# A Minibinder Against a DUF1934 Domain-Containing Protein

The target was a DUF1934 domain-containing protein from Oscillospiraceae.

Target sequence: MDIKDVDIKLVSRQYEDFDDDPANYEQTEVLSVGTYKKTADGYVIEYEESEATGFEGCTTRIESFGKKKVVMSRRGSVSSELVIEPGEKHHCVYGTLYGNFEVGVEARKVSDKLTDDGGRLTFTYVVDVNSGLIGTFDIDIQLKIR

Starting binder sequence: GIPPSVRQMAEEFLKILAALGRPSQNVRAEIIEGLEGDETTWDVRVLDRRGRVLLSQKPSARQDEIVRRKQEAAQ

Backbone model:
């Protein structure tokens, strides 16, 4: 399976834990160019972060495993790994020069409509840091082969 | 003034929250000066747009020293 160049549209919506009023959504849209390849169990998307995302100099990797799970990781100035798997709560520790953070990730859903020709991947997860609720996030990724 | 390591902690918290899906334009950091006896203390907070505190941490009075030692150990 060859690696393909793709146009990536990523929309992130976040909302407060007890506030489902649509007027209170925080939304970010990212347009990027990256790579896309098939794996044994799904697909891998990689792209370089930009100043608009706040993580210039980092590479983000998103690996789908069908509807089973999504693994979203970042490498560069920050290292992270989020395992978004319905039915399982995952934990990881972010180690920094200024402190360690225990991150918990609980998936609400994964919808994988990726194909060899691109497609759409959406997932919803809840994040806590040091047991404090940070928020709920809806991620919507659309890919178009260049 | 605010120690450099305390400012850098605030910046690092914003970056981590952005990596987790809270981009920096949707949150803000506050650094609150206080006193404990004769010693200046700091409280680093990250808040959402509505002022809800998402994270709060008090760095050590010797935070610059702790960061320097960690940087040396990583080399």
């Amino acid at each position: 399976m060859d690696i393909k160049d793709v146009d990536i549209k990523l929309v992130s919506r976040q909302y407060e834990d007890f506030d489902d009023d649509p007027a209170n959504y925080e939304q970010t849209e990212v347009l990027s160019v990256g790579t896309y390849k098939k794996t044994a169990d799904g697909y891998v998307i990689e792209y370089e972060e930009s100043e608009a995302t706040g993580f210039e100099g980092c590479t983000t990797r998103i690996e789908s495993f069908g509807k089973k799970k999504v693994v979203m990781s970042r490498r560069g100035s920050v290292s992270s790994e989020l395992v978004i798997e319905p039915g399982e709560k995952h934990h990881c520790v972010y180690g920094t020069l200024y402190g360690n953070f225990e991150v918990g990730v609980e998936a609400r859903k994964v919808s994988d409509k990726l194909t060899d020709d691109g497609g759409r991947l959406t997932f919803t997860y809840v994040v806590d840091v040091n047991s404090g609720l940070i928020g709920t996030f809806d991620i919507d990724i659309q890919l178009k082969i260049r | 003034g605010i120690p450099p390591s305390v400012r850098q902690m605030a910046e690092e918290f914003l970056k981590i929250l952005a990596a987790l899906g809270r981009p920096s334009q949707n949150v803000r950091a506050e650094i609150i000066e206080g006193l404990e006896g004769d010693e200046t203390t700091w409280d680093v907070r990250v808040l959402d747009r509505r002022g809800r505190v998402l994270l709060s941490q008090k760095p050590s009075a010797r935070q610059d020293e702790i960061v320097r030692r960690k940087q040396e150990a990583a080399q």

All structures, and all judgments of whether a substitution strengthened, weakened or preserved binding, were computed rather than measured.

## The first helix and the loops

Predicted affinity for the Q8V, M9Y variant went down relative to the starting design. Q8 and M9, in the binder's first helix, had both rested against target Y98, and Q8 had also hydrogen-bonded to it. The variant could not be placed reliably on the target. Valine cannot make that hydrogen bond, and tyrosine may have been too bulky, but the two effects were not separated.

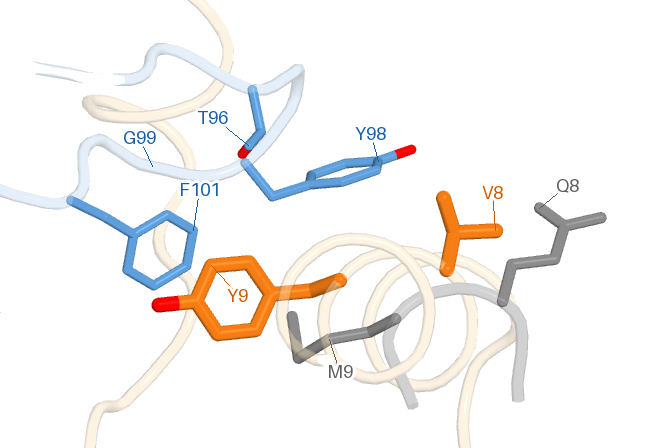
Q8V and M9Y near target T96, Y98 and F101, with old side chains in gray, new ones in orange and target residues in blue. Here and below, any dashes link polar atoms that lie close in one sampled model; the text goes by what most predictions agree on, which may be fewer bonds.

E12L with I16R was a predicted regression from the starting sequence, which remained the working design. Farther along the same helix, E12 had touched target T96 and Y98, while I16 lay against target F101. No dependable model of the complex emerged. One plausible cost was putting a charged arginine where a hydrocarbon side chain had met an aromatic ring.

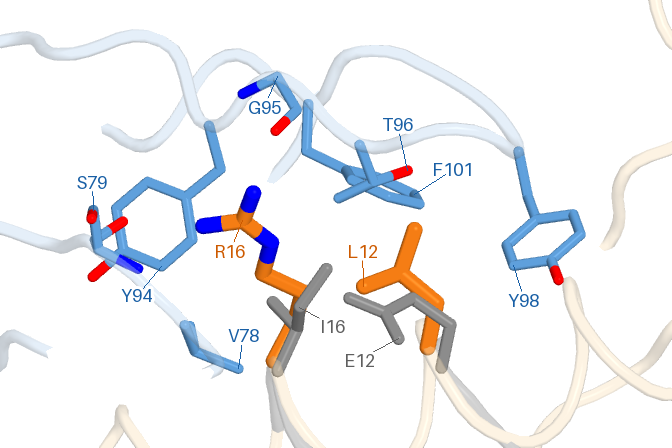
E12L and I16R, overlaid on the earlier design's pose, near target Y94, T96, Y98 and F101.

The R22V, D64V variant was predicted to bind far better, and it became the working design. In the loop after the first helix, R22 had contacted target Q14, I134 and F137, with a salt bridge to E16 and a hydrogen bond to the I134 backbone. V22 kept only the contacts with Q14 and F137. In the binder's second helix, D64 had lacked a stable partner, whereas V64 reached target Y98.

Nearby, binder S5 took over from Q8 in hydrogen-bonding to Y98, and Q8 shifted to target L97. Compact nonpolar groups may have suited these sites because they are easier to withdraw from water than charged ones, although neither substitution could be credited alone.

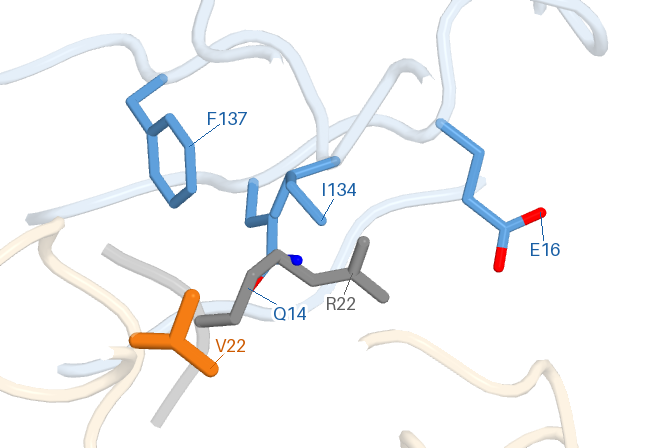
R22V beside target Q14, E16, I134 and F137.

Where R50D was made, the binder's computed affinity was about preserved, and the working design kept R50. This loop arginine had leaned on target N24, while the aspartate sat near the like charge of target E16. Hydrogen bonds from binder S24 and Q25 to the backbone of target G54 also disappeared. The contacts did not explain why these changes cost so little.

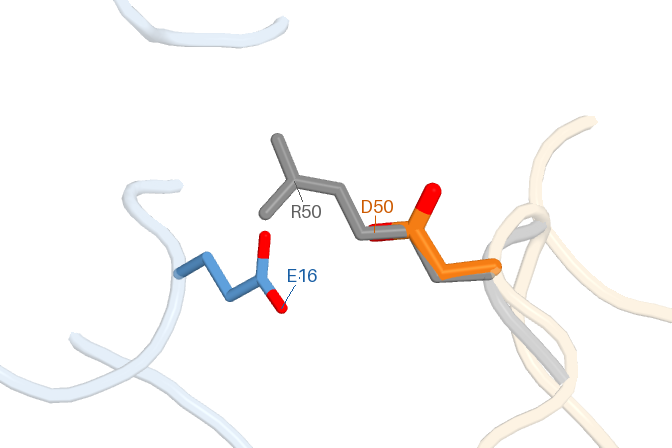
R50D near target E16, with the earlier binder overlaid on the new pose.

## The third strand and the end of the first helix

Assessed for binding, the L54F, P59S variant was predicted to hold the target far less strongly than the working design. L54, in the binder's third strand, had only grazed target I134, and phenylalanine made fuller contact. At loop position 59, serine touched target Y98 as proline had. Elsewhere some contacts formed, but binder I16 left target F101 and binder R52 lost its hydrogen bond to the backbone of target L133. The larger ring or the loss of proline's rigidity may have unsettled the fit.

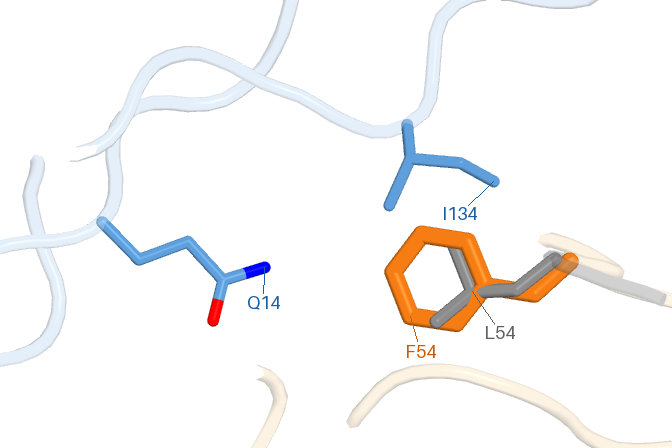
L54F beside target Q14 and I134.

The modelled effect of L20F with Q25S was unfavorable for binding. Binder L20, at the end of the first helix, had nestled among target Y94, V103 and V127; phenylalanine kept the valines but exchanged Y94 for L82. In the following loop, Q25 had hydrogen-bonded to the backbone of target A52 and G54, and the shorter serine found no lasting partner. Either the altered hydrophobic fit or the lost reach could have been responsible.

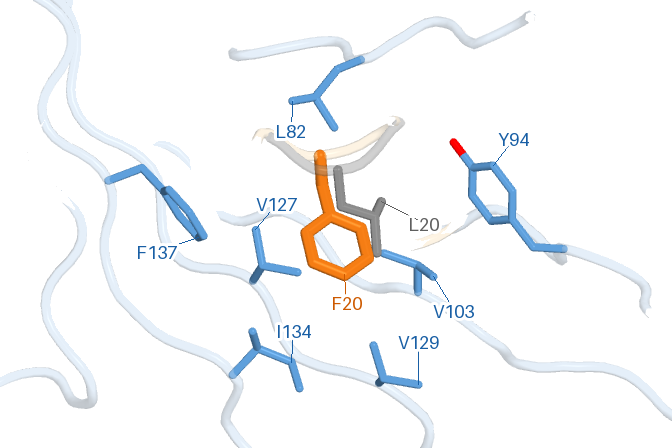
L20F among target L82, Y94, V103 and V127.

Predicted affinity for the I16V, A19L variant fell steeply. In the first helix, V16 retained isoleucine's contacts with target Y94 and F101. L19, however, lost alanine's contact with Y94 and met target F55, V78 and S80, while its backbone hydrogen-bonded to target R74. Binder L20 also parted from Y94, and binder P23 from F55. The leucine may have found its new partners by displacing its neighbors.

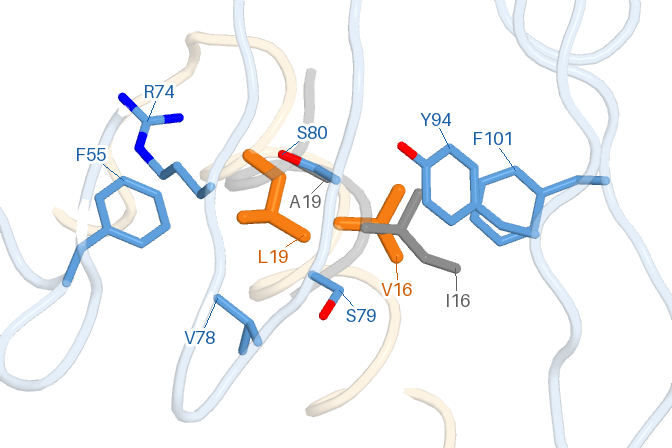
I16V and A19L with target F55, R74, V78, S80, Y94 and F101.

L54I alone was a large predicted regression from the working design. Both isomers merely brushed target I134, so direct contact did not account for the result. The losses lay in the binder's P23–Q25 loop, which gave up interactions with target A52, G54 and F55. Branching closer to the backbone may have changed the binder's internal packing.

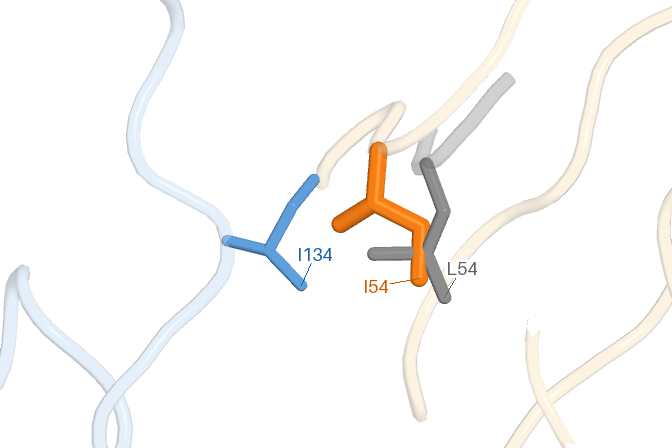
L54I next to target I134.

## The surface around target Y94, T96, Y98 and F101

The M9L, E12N variant was expected to bind better, and both substitutions were carried forward. In the first helix, L9 kept methionine's contact with target Y98 and added T96. N12 behaved as glutamate had, touching T96 and hydrogen-bonding to the backbone of target L97. Farther away, binder N26 gained a hydrogen bond to target Q14, and binder R50 a salt bridge to target D21. A snugger leucine or the removal of a charge beside this uncharged surface could have helped.

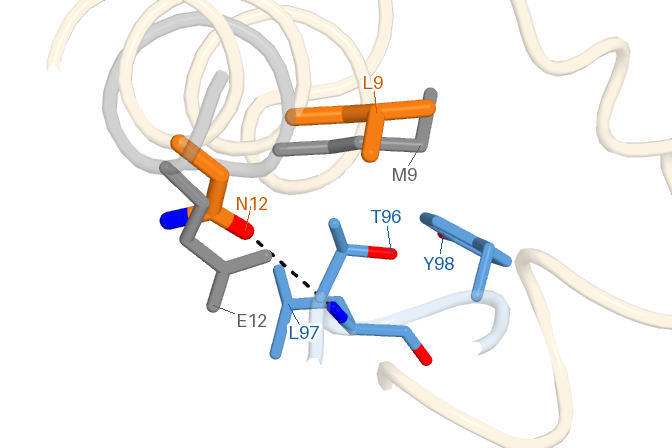
M9L and E12N against target T96, L97 and Y98.

Where A19V was made, modelled affinity slipped. Valine kept alanine's contact with target Y94 and added S80, but binder N26 lost its hold on target Q14 and E26, and the salt bridge from binder R50 to target D21 vanished. Together with the earlier leucine variant, this suggested that position 19 had little room to spare. Valine is also less at home in a helix than alanine.

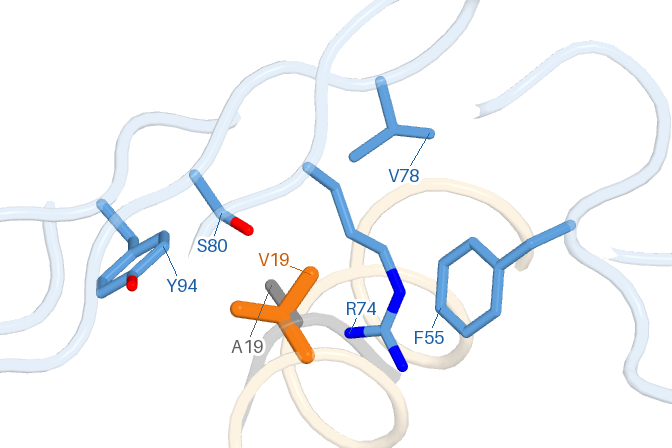
A19V among target F55, R74, V78, S80 and Y94.

The R49Y, Q57F variant was computed to bind far less strongly than the working design. Binder loop residue R49 had formed a salt bridge with target E26. Q57, in the third strand, had hydrogen-bonded to target T96 while lying against Y98 and F101. The variant had no trustworthy bound arrangement, perhaps because tyrosine lacks the charge for that bridge and phenylalanine lacks a hydrogen-bonding group.

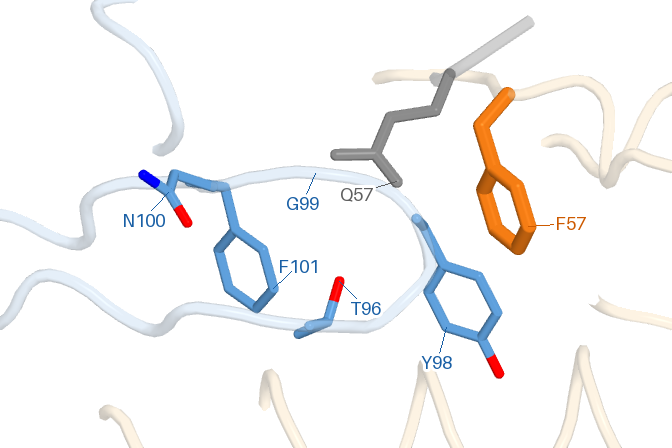
Q57F near target T96, Y98 and F101.

The predicted effect of Q57I alone was strongly unfavorable. Isoleucine still met target Y98 and F101 and added G99, but it could not hydrogen-bond to T96. The bond from binder N12 to the backbone of target L97 was lost as well. Despite its aromatic surroundings, position 57 appeared to need glutamine's polar tip.

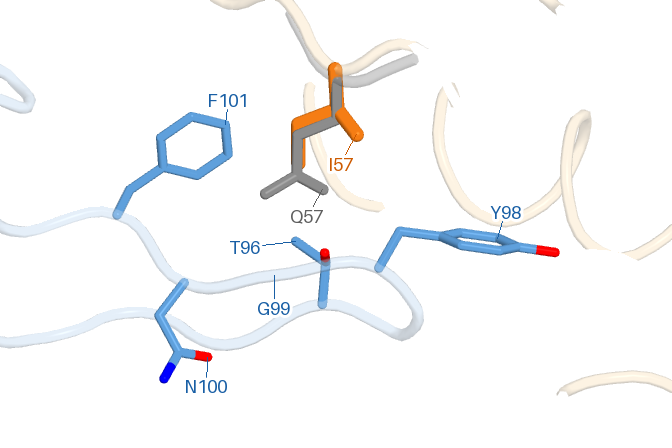
Q57I beside target T96, Y98, G99 and F101.

Predicted affinity for the F13L variant went up, making it the working design. In the first helix, F13 had touched target T96 and F101, whereas leucine touched only F101. Binder N12 lost its bond to the backbone of target L97, but binder P23 and S24 closed against target G54, with S24 forming a hydrogen bond between the backbones. The smaller side chain may have let the helix and following loop settle more comfortably.

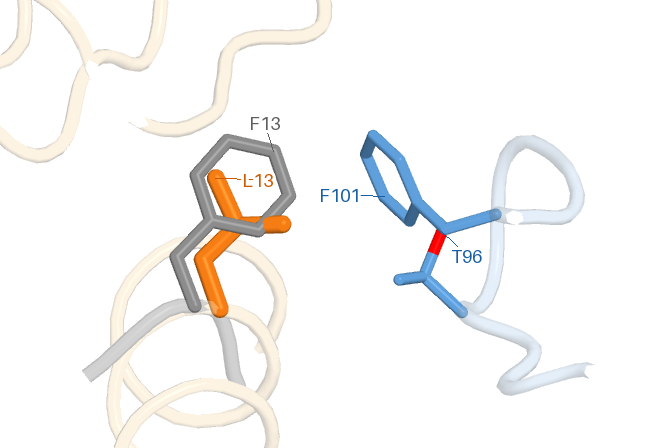
F13L with target T96 and F101.

L9Y was a severe predicted regression from the new working design. Binder L9 had fitted against target T96 and Y98, and with tyrosine there the complex could not be modelled with confidence. Here the substitution stood alone, supporting the inference that a site accepting methionine or leucine could not accommodate a broad, rigid phenol ring.

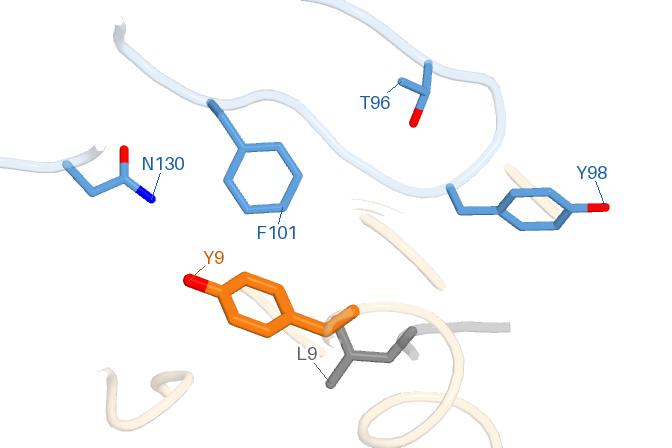
L9Y near target T96, Y98 and F101.

The L9Q, S56P variant was expected to bind far worse. It replaced the leucine facing target T96 and Y98 and a third-strand serine that had only skimmed target F101. No reliable placement was found. Glutamine may have been too polar for position 9, while proline, which lacks a backbone NH, may have disrupted the binder's sheet.

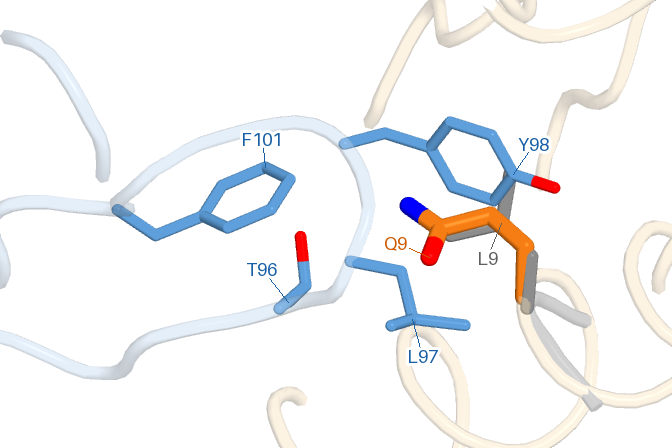
L9Q near target T96, L97, Y98 and F101.

## The contact faces of the two helices

Where S5E and L20R were made, at opposite ends of the first helix, computed affinity dropped sharply. S5 had hydrogen-bonded to target Y98, which glutamate scarcely touched. R20 stayed against target Y94 and V103 but traded V127 for V105. Between these positions, binder Q8, N12 and A19 lost their respective contacts with target L97, T96 and Y94. A charge in the hydrophobic pocket was a likely penalty, though the lost hydrogen bond may have contributed.

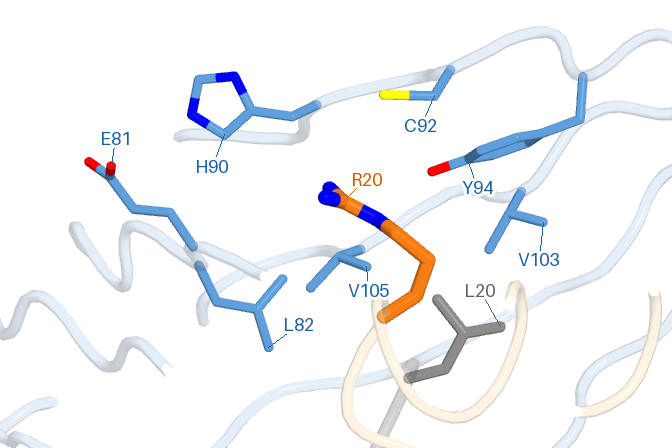
L20R among target L82, Y94, V103 and V105.

On assessment, the S56V, Q63F variant was predicted to bind much less strongly than the working design. Binder S56 had been at the fringe of target F101, and Q63, in the second helix, had rested on target Y98. Both replacements were more hydrophobic, but without a credible bound structure the cause remained unclear.

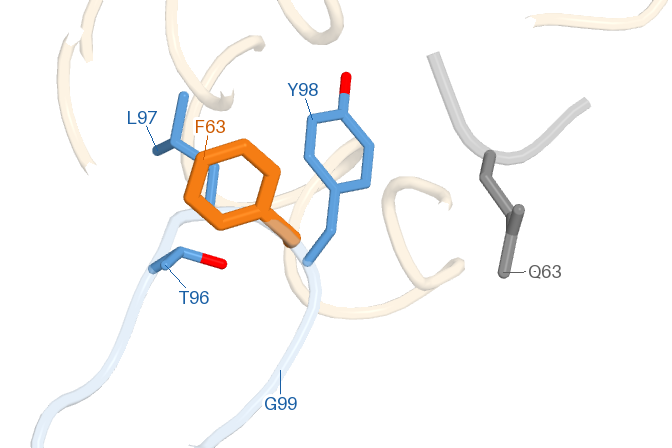
Q63F, overlaid on the earlier design's pose, near target T96, L97, Y98 and G99.

The computed effect of N12S with L17F was highly unfavorable. Both first-helix positions kept their partners: serine touched target T96, and phenylalanine, like leucine, hardly reached target I134. Elsewhere, the binder's backbone gained hydrogen bonds to target R74 and Y125, but binder L20 left target Y94, and binder P23 moved from target G54 and F55 to T28. This suggested a shift in seating that could not be assigned to either substitution.

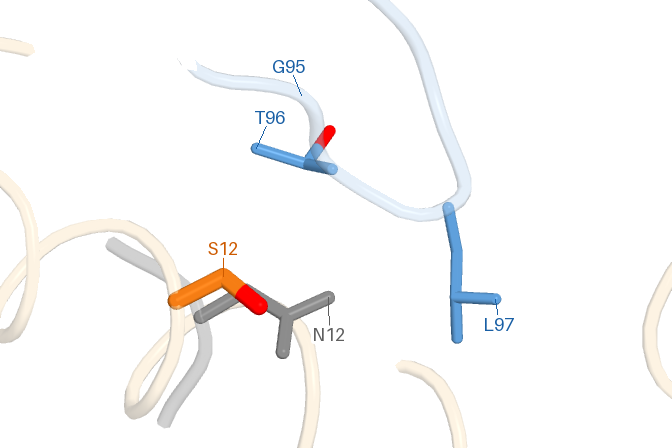
N12S beside target G95, T96 and L97.

Predicted affinity for the L9Y, Q63L variant fell far below that of the working design. Binder L9 and Q63 had approached target Y98 from different helices, and the variant's position on the target was left uncertain. Since L9Y alone had produced a similar outcome, little could be inferred about leucine at position 63.

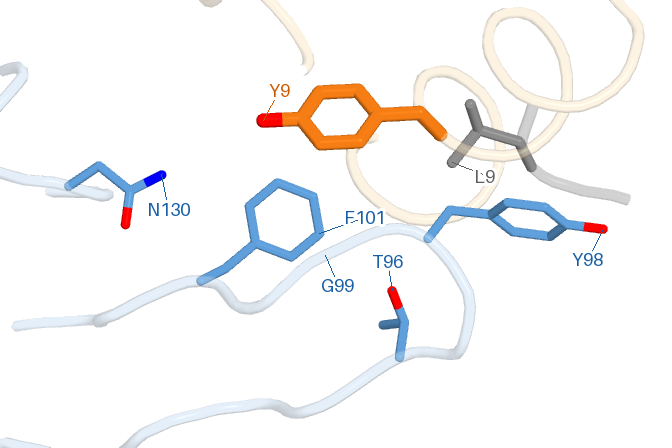
L9Y with target T96, Y98, G99 and F101.

## The interface as a whole

The best design was the F13L variant, which also carried M9L, E12N, R22V and D64V. It was predicted to bind far better than the starting design, and its interface was modelled with confidence.

Final binder sequence: GIPPSVRQLAENLLKILAALGVPSQNVRAEIIEGLEGDETTWDVRVLDRRGRVLLSQKPSARQVEIVRRKQEAAQ

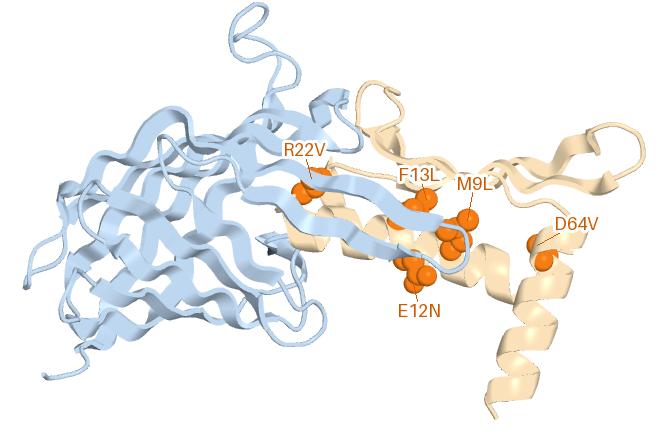
The final complex, with the target in pale blue, the binder in pale orange and side chains that differ from the start as orange spheres.

The predictions favored a first helix that presented aliphatic side chains to the target's aromatic surface: L9 against target T96 and Y98, L13 and I16 against F101, a small A19 against Y94, and L20 among Y94, V103 and V127. They also favored uncharged residues at binder positions 12, 22 and 64, although each arrived as part of a pair, and V64 had no steady target contact in the final model.

Polar groups were favored where they had specific partners, most clearly binder Q57 with target T96. The final model also joined binder S5 to target Y98, binder R49 to target E26, and the binder's P23–S24 segment to target G54. Binder position 50 tolerated either charge, whereas position 54 favored leucine despite its slight contact.

Single substitutions argued against tyrosine at binder position 9, valine at 19, and isoleucine at 54 or 57. Paired ones cautioned, less directly, against a charge at 16 or 20, an aromatic ring at 20, and proline in the third strand. Added bulk or hydrophobicity was no dependable route to better predicted binding, which favored modestly sized nonpolar side chains with the hydrogen bond to target T96 left intact.